The target is a cell wall hydrolase SleB domain-containing protein from Lahexavirus, possibly just one domain of it: MDFASALLCLTLAIFKEAEGEGLENMRVVGDVIINRVQNDQFPKDVCSVVLQRKQFSWANGLRDRSIGSLVDVQANTLLKIGMDDIRLNAYRDSEAVARYVLSKDYKTKYKFLYFYSGKKRPHWAKNKQGLKKGRNTFVR

The starting design is a nanobody, numbered straight along its chain rather than by an antibody scheme: QVQLQESGGGLVQAGGSLRLSCAASGSTSNIIGMGWYRQAPGKQREFVAISLDGVALYAGSVKGRFTISRDNAKNTVYLQMNSLEPEDTAVYYCNVLDFKRRYWGQGTQVTVSA

Co-folded model of the target and the binder:
């Protein structure tokens, strides 16, 4: 997969899942996606992992699971941010984290494969230990 | 308000090349992305290429054959289309994104004969 596509997909995932949570939480989300790419039970590239059905709520409604659909998501995201400096900085932070975890020879710091948001534990995580960071709980 | 002027479409034989241009005028200081979509008869409009935040992205069907470039001083985006195929026949639409809205051109016809 080319870098430009991977950067778009990972930036959107990090922003949508960890905006407002700080750089370390953004890195955990990024690491989950990189860990999935390296795991045989998941797709082999970043964009396919991000677009995997039922994995990311913001992506579930896409009619066409192509790079063009993600360009449209990026455009709509930036329109909603507009001139909001706080959210624009969070978007730029998400991109910076994405570039960092996509760098050559990067090794993930966090070894999680799954996460959920909020206080309610989903059924699939019932008997698993997790790391809570902000609104997200990360699970192996 | 942003006004878009497209040019460069036409008729070309398969294997040929065309260069599309789209010039933006008016309130252009907030433009963040410029790109191209296309619509063939009987099909939905599809993404072709975009230049956004200094990054170029392409649809898989045109990658390696088409090149997007941008002259920020002129607020103009170009699409260099090489190795054209009959399946590239479509109306090509300029698309411009600023912080307030997306703008669409009127479209320019590209026809690639066998």

How does it sit on the target? The model cannot place it with confidence, so we begin with no contacts to reason from. Every structure here is a prediction, and every change in binding is computed from those structures rather than measured.

Where does the first candidate, V55T+R101K, stand in predicted binding relative to the starting design, our running best? Behind it. The replacements add a hydroxyl in CDR2 and exchange one positive side chain for another in CDR3. Neither design settles into a reliable position, so contacts cannot explain the decline.

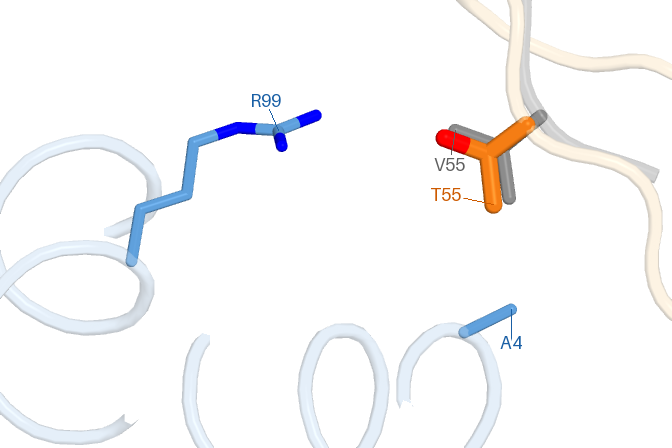
V55T near target Ala4 and Arg99, with the old side chain in gray, the new one in orange and target residues in blue. Each close-up shows one of several predicted models, with close polar atoms joined by dashes; the description keeps to bonds found in a majority of the models.

Pick the word for the predicted binding of Y58G+L97T: stronger or weaker? Weaker. An aromatic ring leaves CDR2, and a leucine in CDR3 becomes smaller and more polar. Less hydrophobic surface may be to blame, but with the placement still uncertain, that is only a guess.

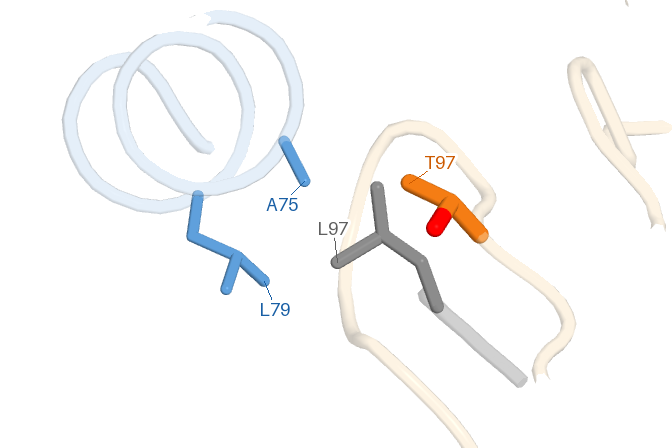
L97T with target Ala75 and Leu79.

Does L52N+V55E strengthen or weaken the modelled complex? It does neither. Two hydrophobic CDR2 residues turn polar, one of them charged, and the nanobody still finds no dependable position. The starting design remains the running best.

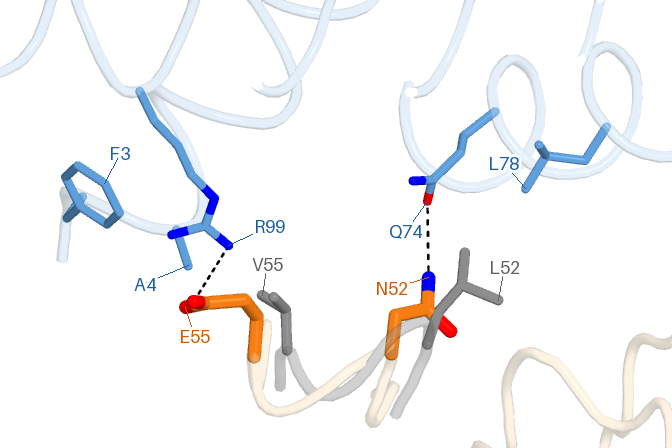
L52N+V55E with target Phe3, Ala4, Gln74, Leu78 and Arg99.

Would you estimate that L57I+K100R improves, impairs or maintains binding? It likely improves it, and a credible pose now appears. In CDR2, the binder's Ile57 nestles against the target's Ala4, Leu8 and Ile67, a helical patch well suited to a hydrophobic side chain. In CDR3, Arg100 only grazes target Leu79. The contacts point toward Ile57, though the pair is tested together. Both replacements are carried forward.

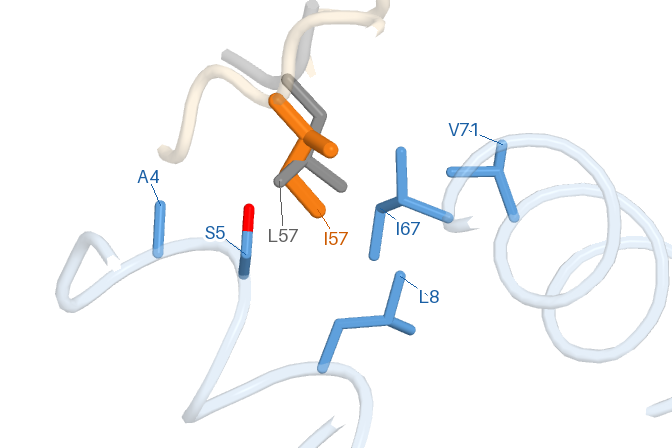
L57I with target Ala4, Ser5, Leu8, Ile67 and Val71.

Can V55E+F99R out-bind the running best? Yes, and by a wide predicted margin. The binder's Val55 touches target Ala4, whereas Glu55 lies along Phe3 and Leu7 and forms a salt bridge with the target's Arg99. In CDR3, Phe99 merely leans on target Met83. The binder's new Arg99 keeps that contact, rests against Gly82, hydrogen-bonds to its backbone and pairs with Asp85. Binder Leu97 also gains target Leu78.

Each new side chain offers a carbon stem for packing and a charged tip that meets its opposite, which plausibly explains the gain. Glu55 brought no net benefit alongside L52N, so its value may depend on context. This candidate becomes the running best.

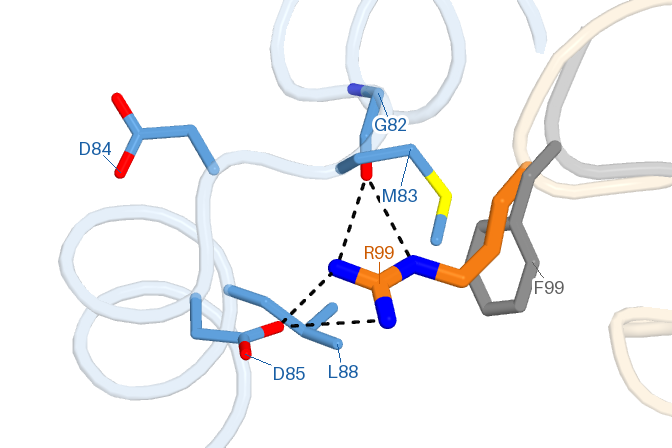
F99R with target Gly82, Met83, Asp84, Asp85 and Leu88.

Where does L97W+R102W stand relative to the running best? Far behind in predicted binding. In CDR3, Leu97 fits against the target's Ala75, Leu78 and Leu79, while Arg102 covers Ala75 and Leu79 and makes a salt bridge with Asp72. With tryptophan at both positions, the model can no longer place the nanobody reliably. The large rings probably crowd this helix, though we cannot tell which does the harm.

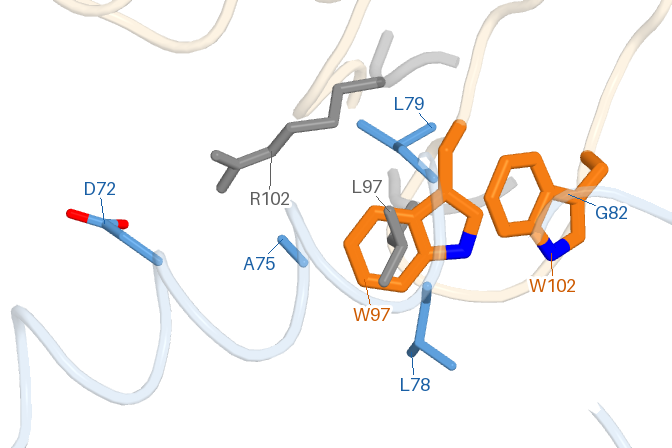
L97W+R102W with target Asp72, Ala75, Leu78, Leu79 and Gly82.

Is predicted binding stronger or weaker with I32F+D53S? Neither; it is about equal. In CDR1, Phe32 keeps the isoleucine's contact with target Leu78 and reaches Leu88 too. In CDR2, Asp53 pairs with target Arg92 but sits near the like charge of Glu95. Ser53 gives up both the attraction and the repulsion, and hydrogen-bonds to Glu95 and, through backbone, to target Arg99. These exchanges may cancel, and the running best stands.

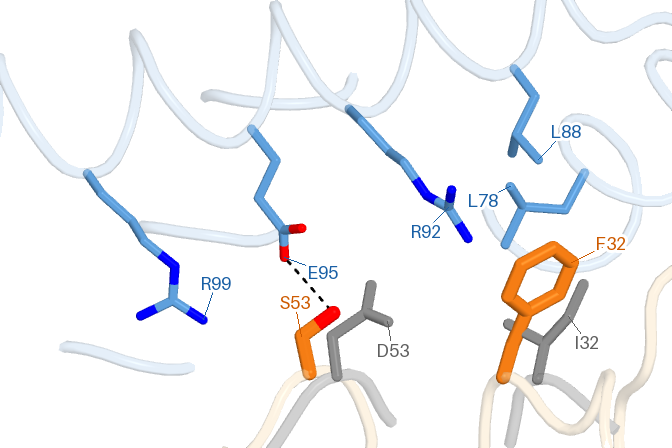
I32F+D53S with target Leu78, Leu88, Arg92, Glu95 and Arg99.

Does A59S+R101K strengthen or weaken the complex? By prediction, neither. Binder position 59 only skims target Ile67, as alanine or serine, and position 101 only skims Leu79, as arginine or lysine. Mild replacements at the rim seem to have little to gain or lose.

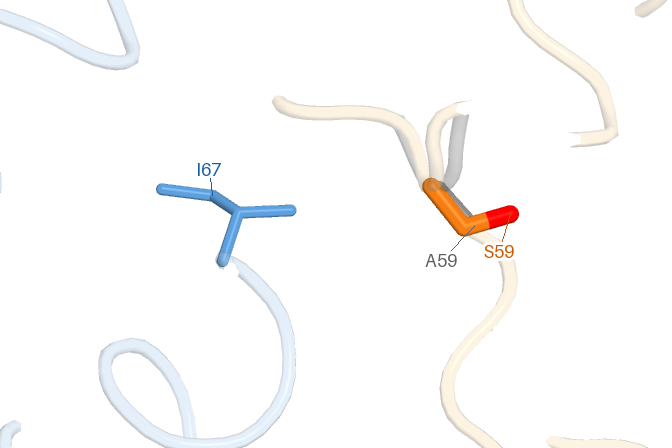
A59S with target Ile67.

What would you estimate for I50Y+L52F: improved, impaired or maintained binding? Likely maintained. In CDR2, Tyr50 meets target Val71 just as the isoleucine does, and Phe52 adds Val71 to the leucine's contact with Gln74. Meanwhile, binder Glu55 slips off target Phe3. There appears to be room for rings here but no net reward, so neither is kept.

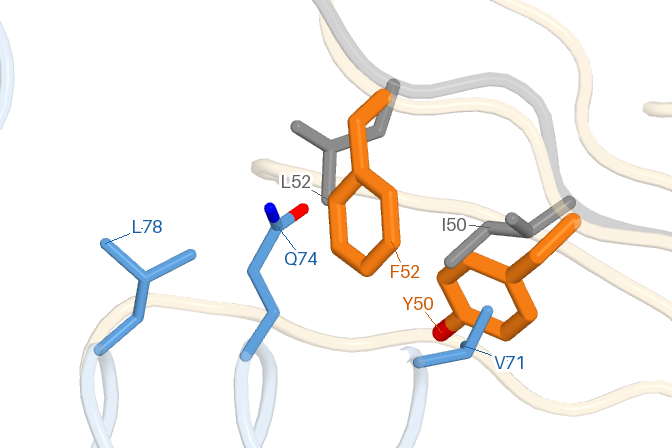
I50Y+L52F with target Val71, Gln74 and Leu78.

Can A59V+R99Y out-bind the running best? No, it is predicted to fall short. Binder Val59 stays as marginal to target Ile67 as the alanine. Binder Tyr99 still touches Gly82, but loses the backbone hydrogen bond, the Met83 contact and the salt bridge with Asp85. Elsewhere, binder Ile32 and Leu97 part from target Leu78, and Glu55 from Phe3. Losing the arginine is the likelier cause, since a neutral ring cannot replace its charge.

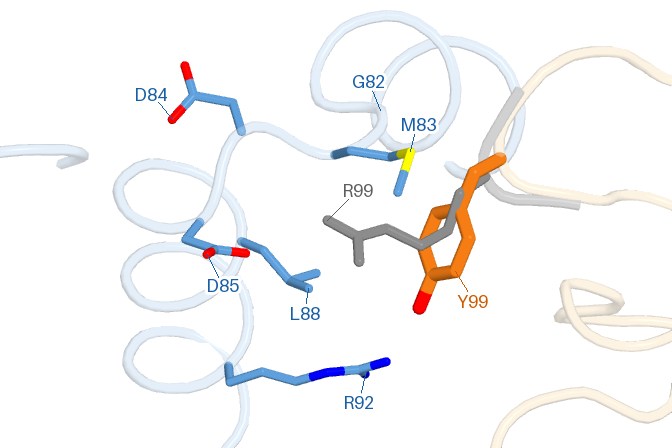
R99Y with target Gly82, Met83, Asp84, Asp85, Leu88 and Arg92.

Where would you place R101L+R102G against the running best? Far behind, according to the model. Binder Leu101 brushes target Leu79 much as the arginine does. Gly102, however, loses the salt bridge with Asp72 and the contact with Ala75, and hardly reaches Leu79. Binder Glu55 also leaves target Phe3. Stripping the side chain from position 102 probably uncovers the helix, and glycine may loosen CDR3 as well.

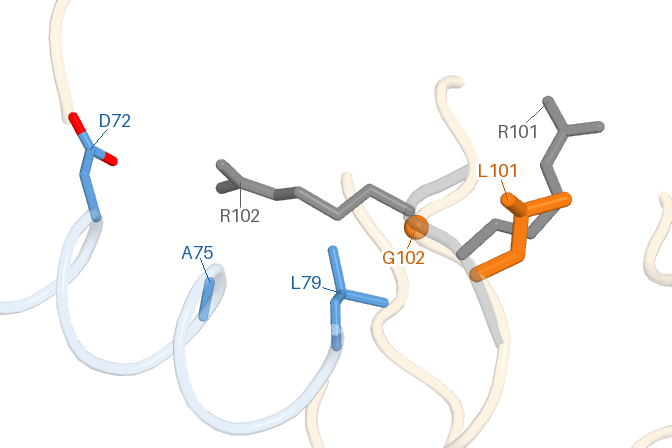
R101L+R102G with target Asp72, Ala75 and Leu79.

Stronger or weaker: which word fits D53S+I57V? Stronger, in the prediction. Binder Ser53 again trades the Arg92 salt bridge and the Glu95 repulsion for hydrogen bonds to target Glu95 and Arg99. The smaller Val57 holds on to target Ala4 and Ile67 but lets go of Leu8 and Val71. Binder Glu55 now also lies against target Arg99, and binder Arg99 reaches Leu88.

Since D53S only tied when paired with I32F, it cannot simply take the credit. Perhaps the trimmed side chain and the relieved repulsion together let the loops seat better. Both replacements enter the running best.

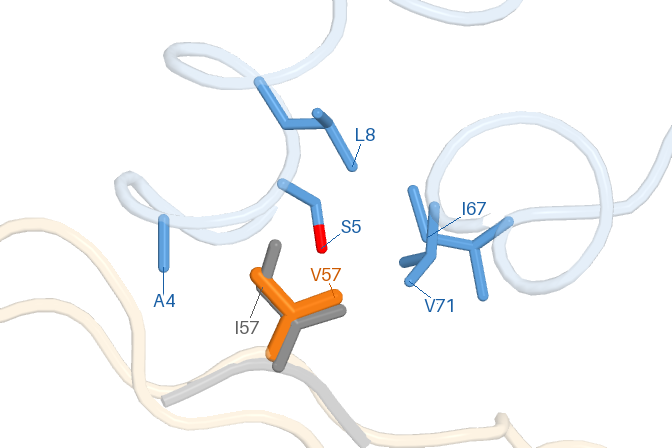
I57V with target Ala4, Ser5, Leu8, Ile67 and Val71.

Does Y58D+R100L strengthen or weaken the modelled complex? It weakens it. The binder's Tyr58 has only a glancing contact with target Ile67, while Asp58 puts a negative charge near Asp2. Leu100 rests on target Met83, as Arg100 does in the running best. Binder Glu55, Leu97 and Arg99 lose their packing against target Arg99, Leu78 and Leu88, respectively. Repulsion from Asp2 may contribute, although Y58G also belonged to a weaker candidate, so losing the tyrosine could matter too.

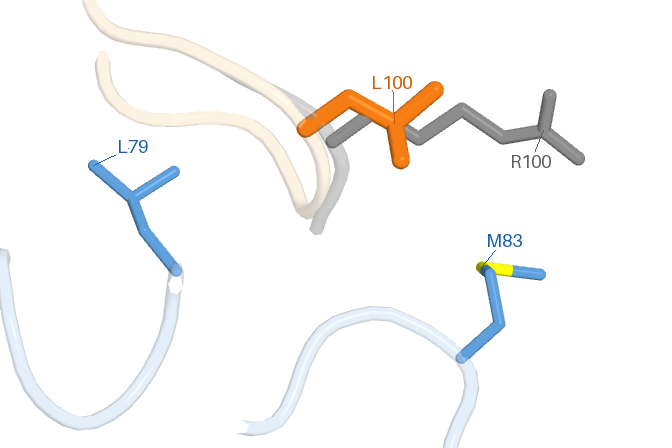
R100L with target Leu79 and Met83.

Do you expect E55V+A59W to improve, impair or maintain binding? It likely impairs it. Back to valine, binder position 55 covers target Phe3, Ala4 and Leu7 but has no charge to offer target Arg99. Trp59 moves from the edge of target Ile67 onto Ser66. Added packing apparently fails to repay the lost salt bridge, though the bulky tryptophan may have its own cost.

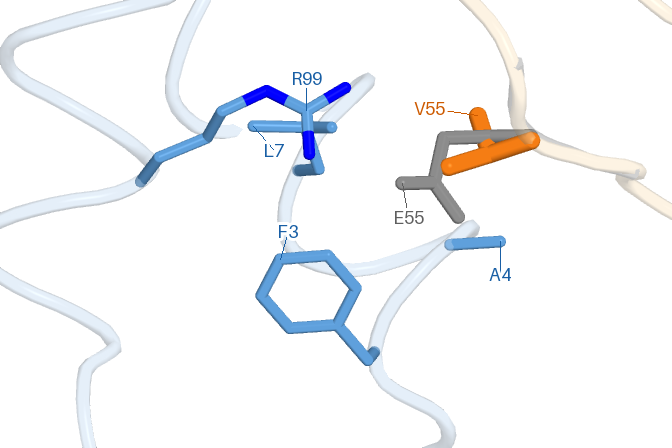
E55V with target Phe3, Ala4, Leu7 and Arg99.

Can N30F+R102I out-bind the running best? No, the prediction is a tie. In CDR1, Phe30 sits on target Met83 as the asparagine does, while binder Arg100 loses that contact. Ile102 gives up Asp72 and Ala75 yet stays firmly against Leu79. Compare glycine and tryptophan at this position: a moderately sized side chain covering Leu79 may matter more than the salt bridge, unless Phe30 is masking a loss.

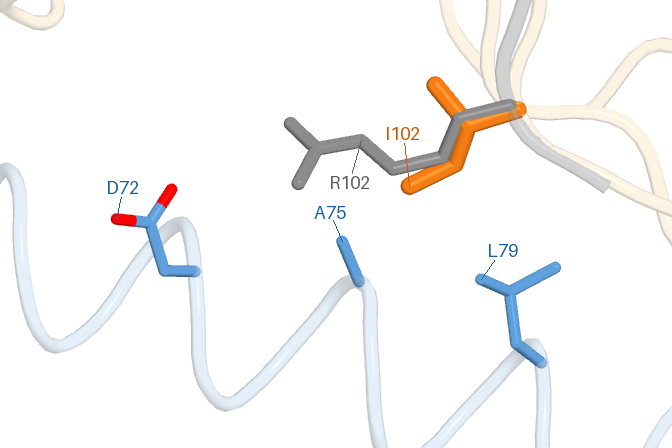
R102I with target Asp72, Ala75 and Leu79.

Where does L52S+R99Y stand relative to the running best? Far behind in computed binding. Binder Leu52 lies against target Gln74, whereas the short Ser52 finds no lasting partner. Binder Tyr99 touches Gly82 and Met83 but lacks the backbone hydrogen bond, the Leu88 contact and the Asp85 salt bridge. Binder Phe47 gains target Ile67, but Ser53 loses its bond to Glu95, and Glu55 and Leu97 lose some packing. Tyr99 again accompanies a decline, possibly deepened by the gap at position 52.

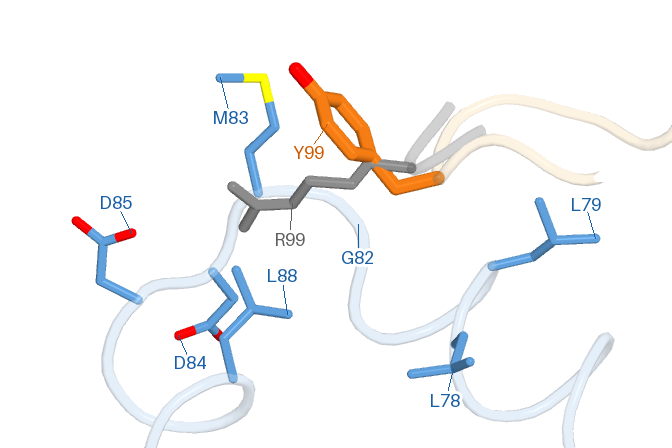
R99Y with target Leu78, Leu79, Gly82, Met83, Asp84, Asp85 and Leu88.

Would you call the binding of E55P+L97M stronger or weaker? Weaker, by the model's account. Binder Met97 meets the same target residues as the leucine: Ala75, Leu78 and Leu79. Pro55 covers Phe3, Ala4 and Leu7 but forfeits the salt bridge with target Arg99, and Ser53 loses its backbone hydrogen bond to that residue. Binder Leu52 and Val57 pick up target Leu78 and Leu8, while binder Arg99 loses packing against Gly82 and Leu88. As with valine, the missing charge is a plausible cause, and proline may also constrain CDR2.

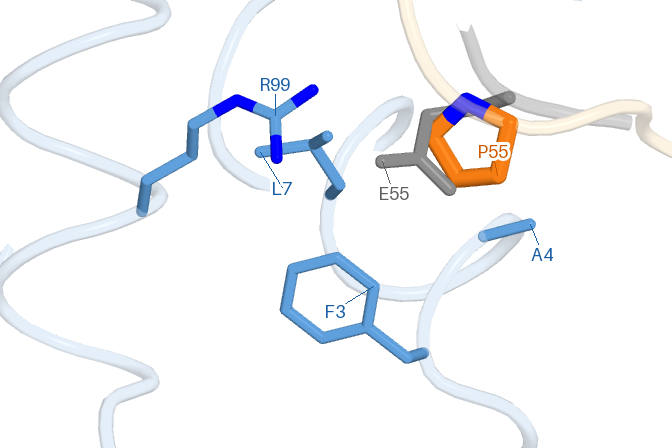
E55P with target Phe3, Ala4, Leu7 and Arg99.

The best design overall is therefore the one reached with D53S+I57V. It carries D53S+V55E+L57V+F99R+K100R relative to the start, has a confidently modelled interface and is predicted to bind far better: QVQLQESGGGLVQAGGSLRLSCAASGSTSNIIGMGWYRQAPGKQREFVAISLSGEAVYAGSVKGRFTISRDNAKNTVYLQMNSLEPEDTAVYYCNVLDRRRRYWGQGTQVTVSA

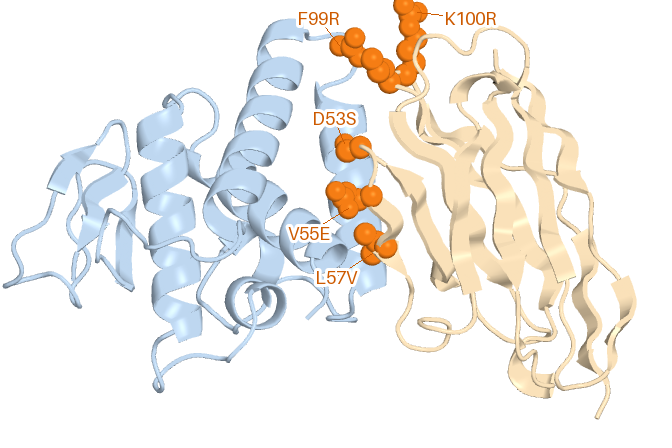
The whole final complex, with the target in pale blue, the binder in pale orange and side chains that differ from the start as orange spheres.

So what does this target want? The predictions favor hydrophobic cover for its helices, flanked by matched charges. The best supported choices are arginine at binder position 99, reaching target Asp85 and the Gly82 backbone, and glutamate at 55, pairing with target Arg99 while lying over Phe3 and Leu7. Between them, the predictions favor modest hydrophobic side chains: valine at 57 for Ala4 and Ile67, leucine at 97 for Ala75, Leu78 and Leu79, and Ile32, Ile50 and Leu52 for Leu78, Val71 and Gln74. Binder Ser53 suits target Glu95, at least alongside Val57. Position 102 seems to need a side chain that covers Leu79, with arginine also reaching Asp72.

The framework contributes too, though it goes untested: binder Tyr37 hydrogen-bonds to target Asp72, Phe47 lies on Gly68 and Val71, and Lys63 pairs with Asp2.

Because every replacement comes with a partner, the cautions are inferences. The predictions argue against removing the charges at binder positions 55 and 99, placing tryptophans at 97 and 102 together, cutting 102 back to glycine or 52 to serine, and putting an acid at 58 beside target Asp2. Extra aromatic bulk at 30, 32, 50 and 52 appears tolerated but brings no evident predicted gain.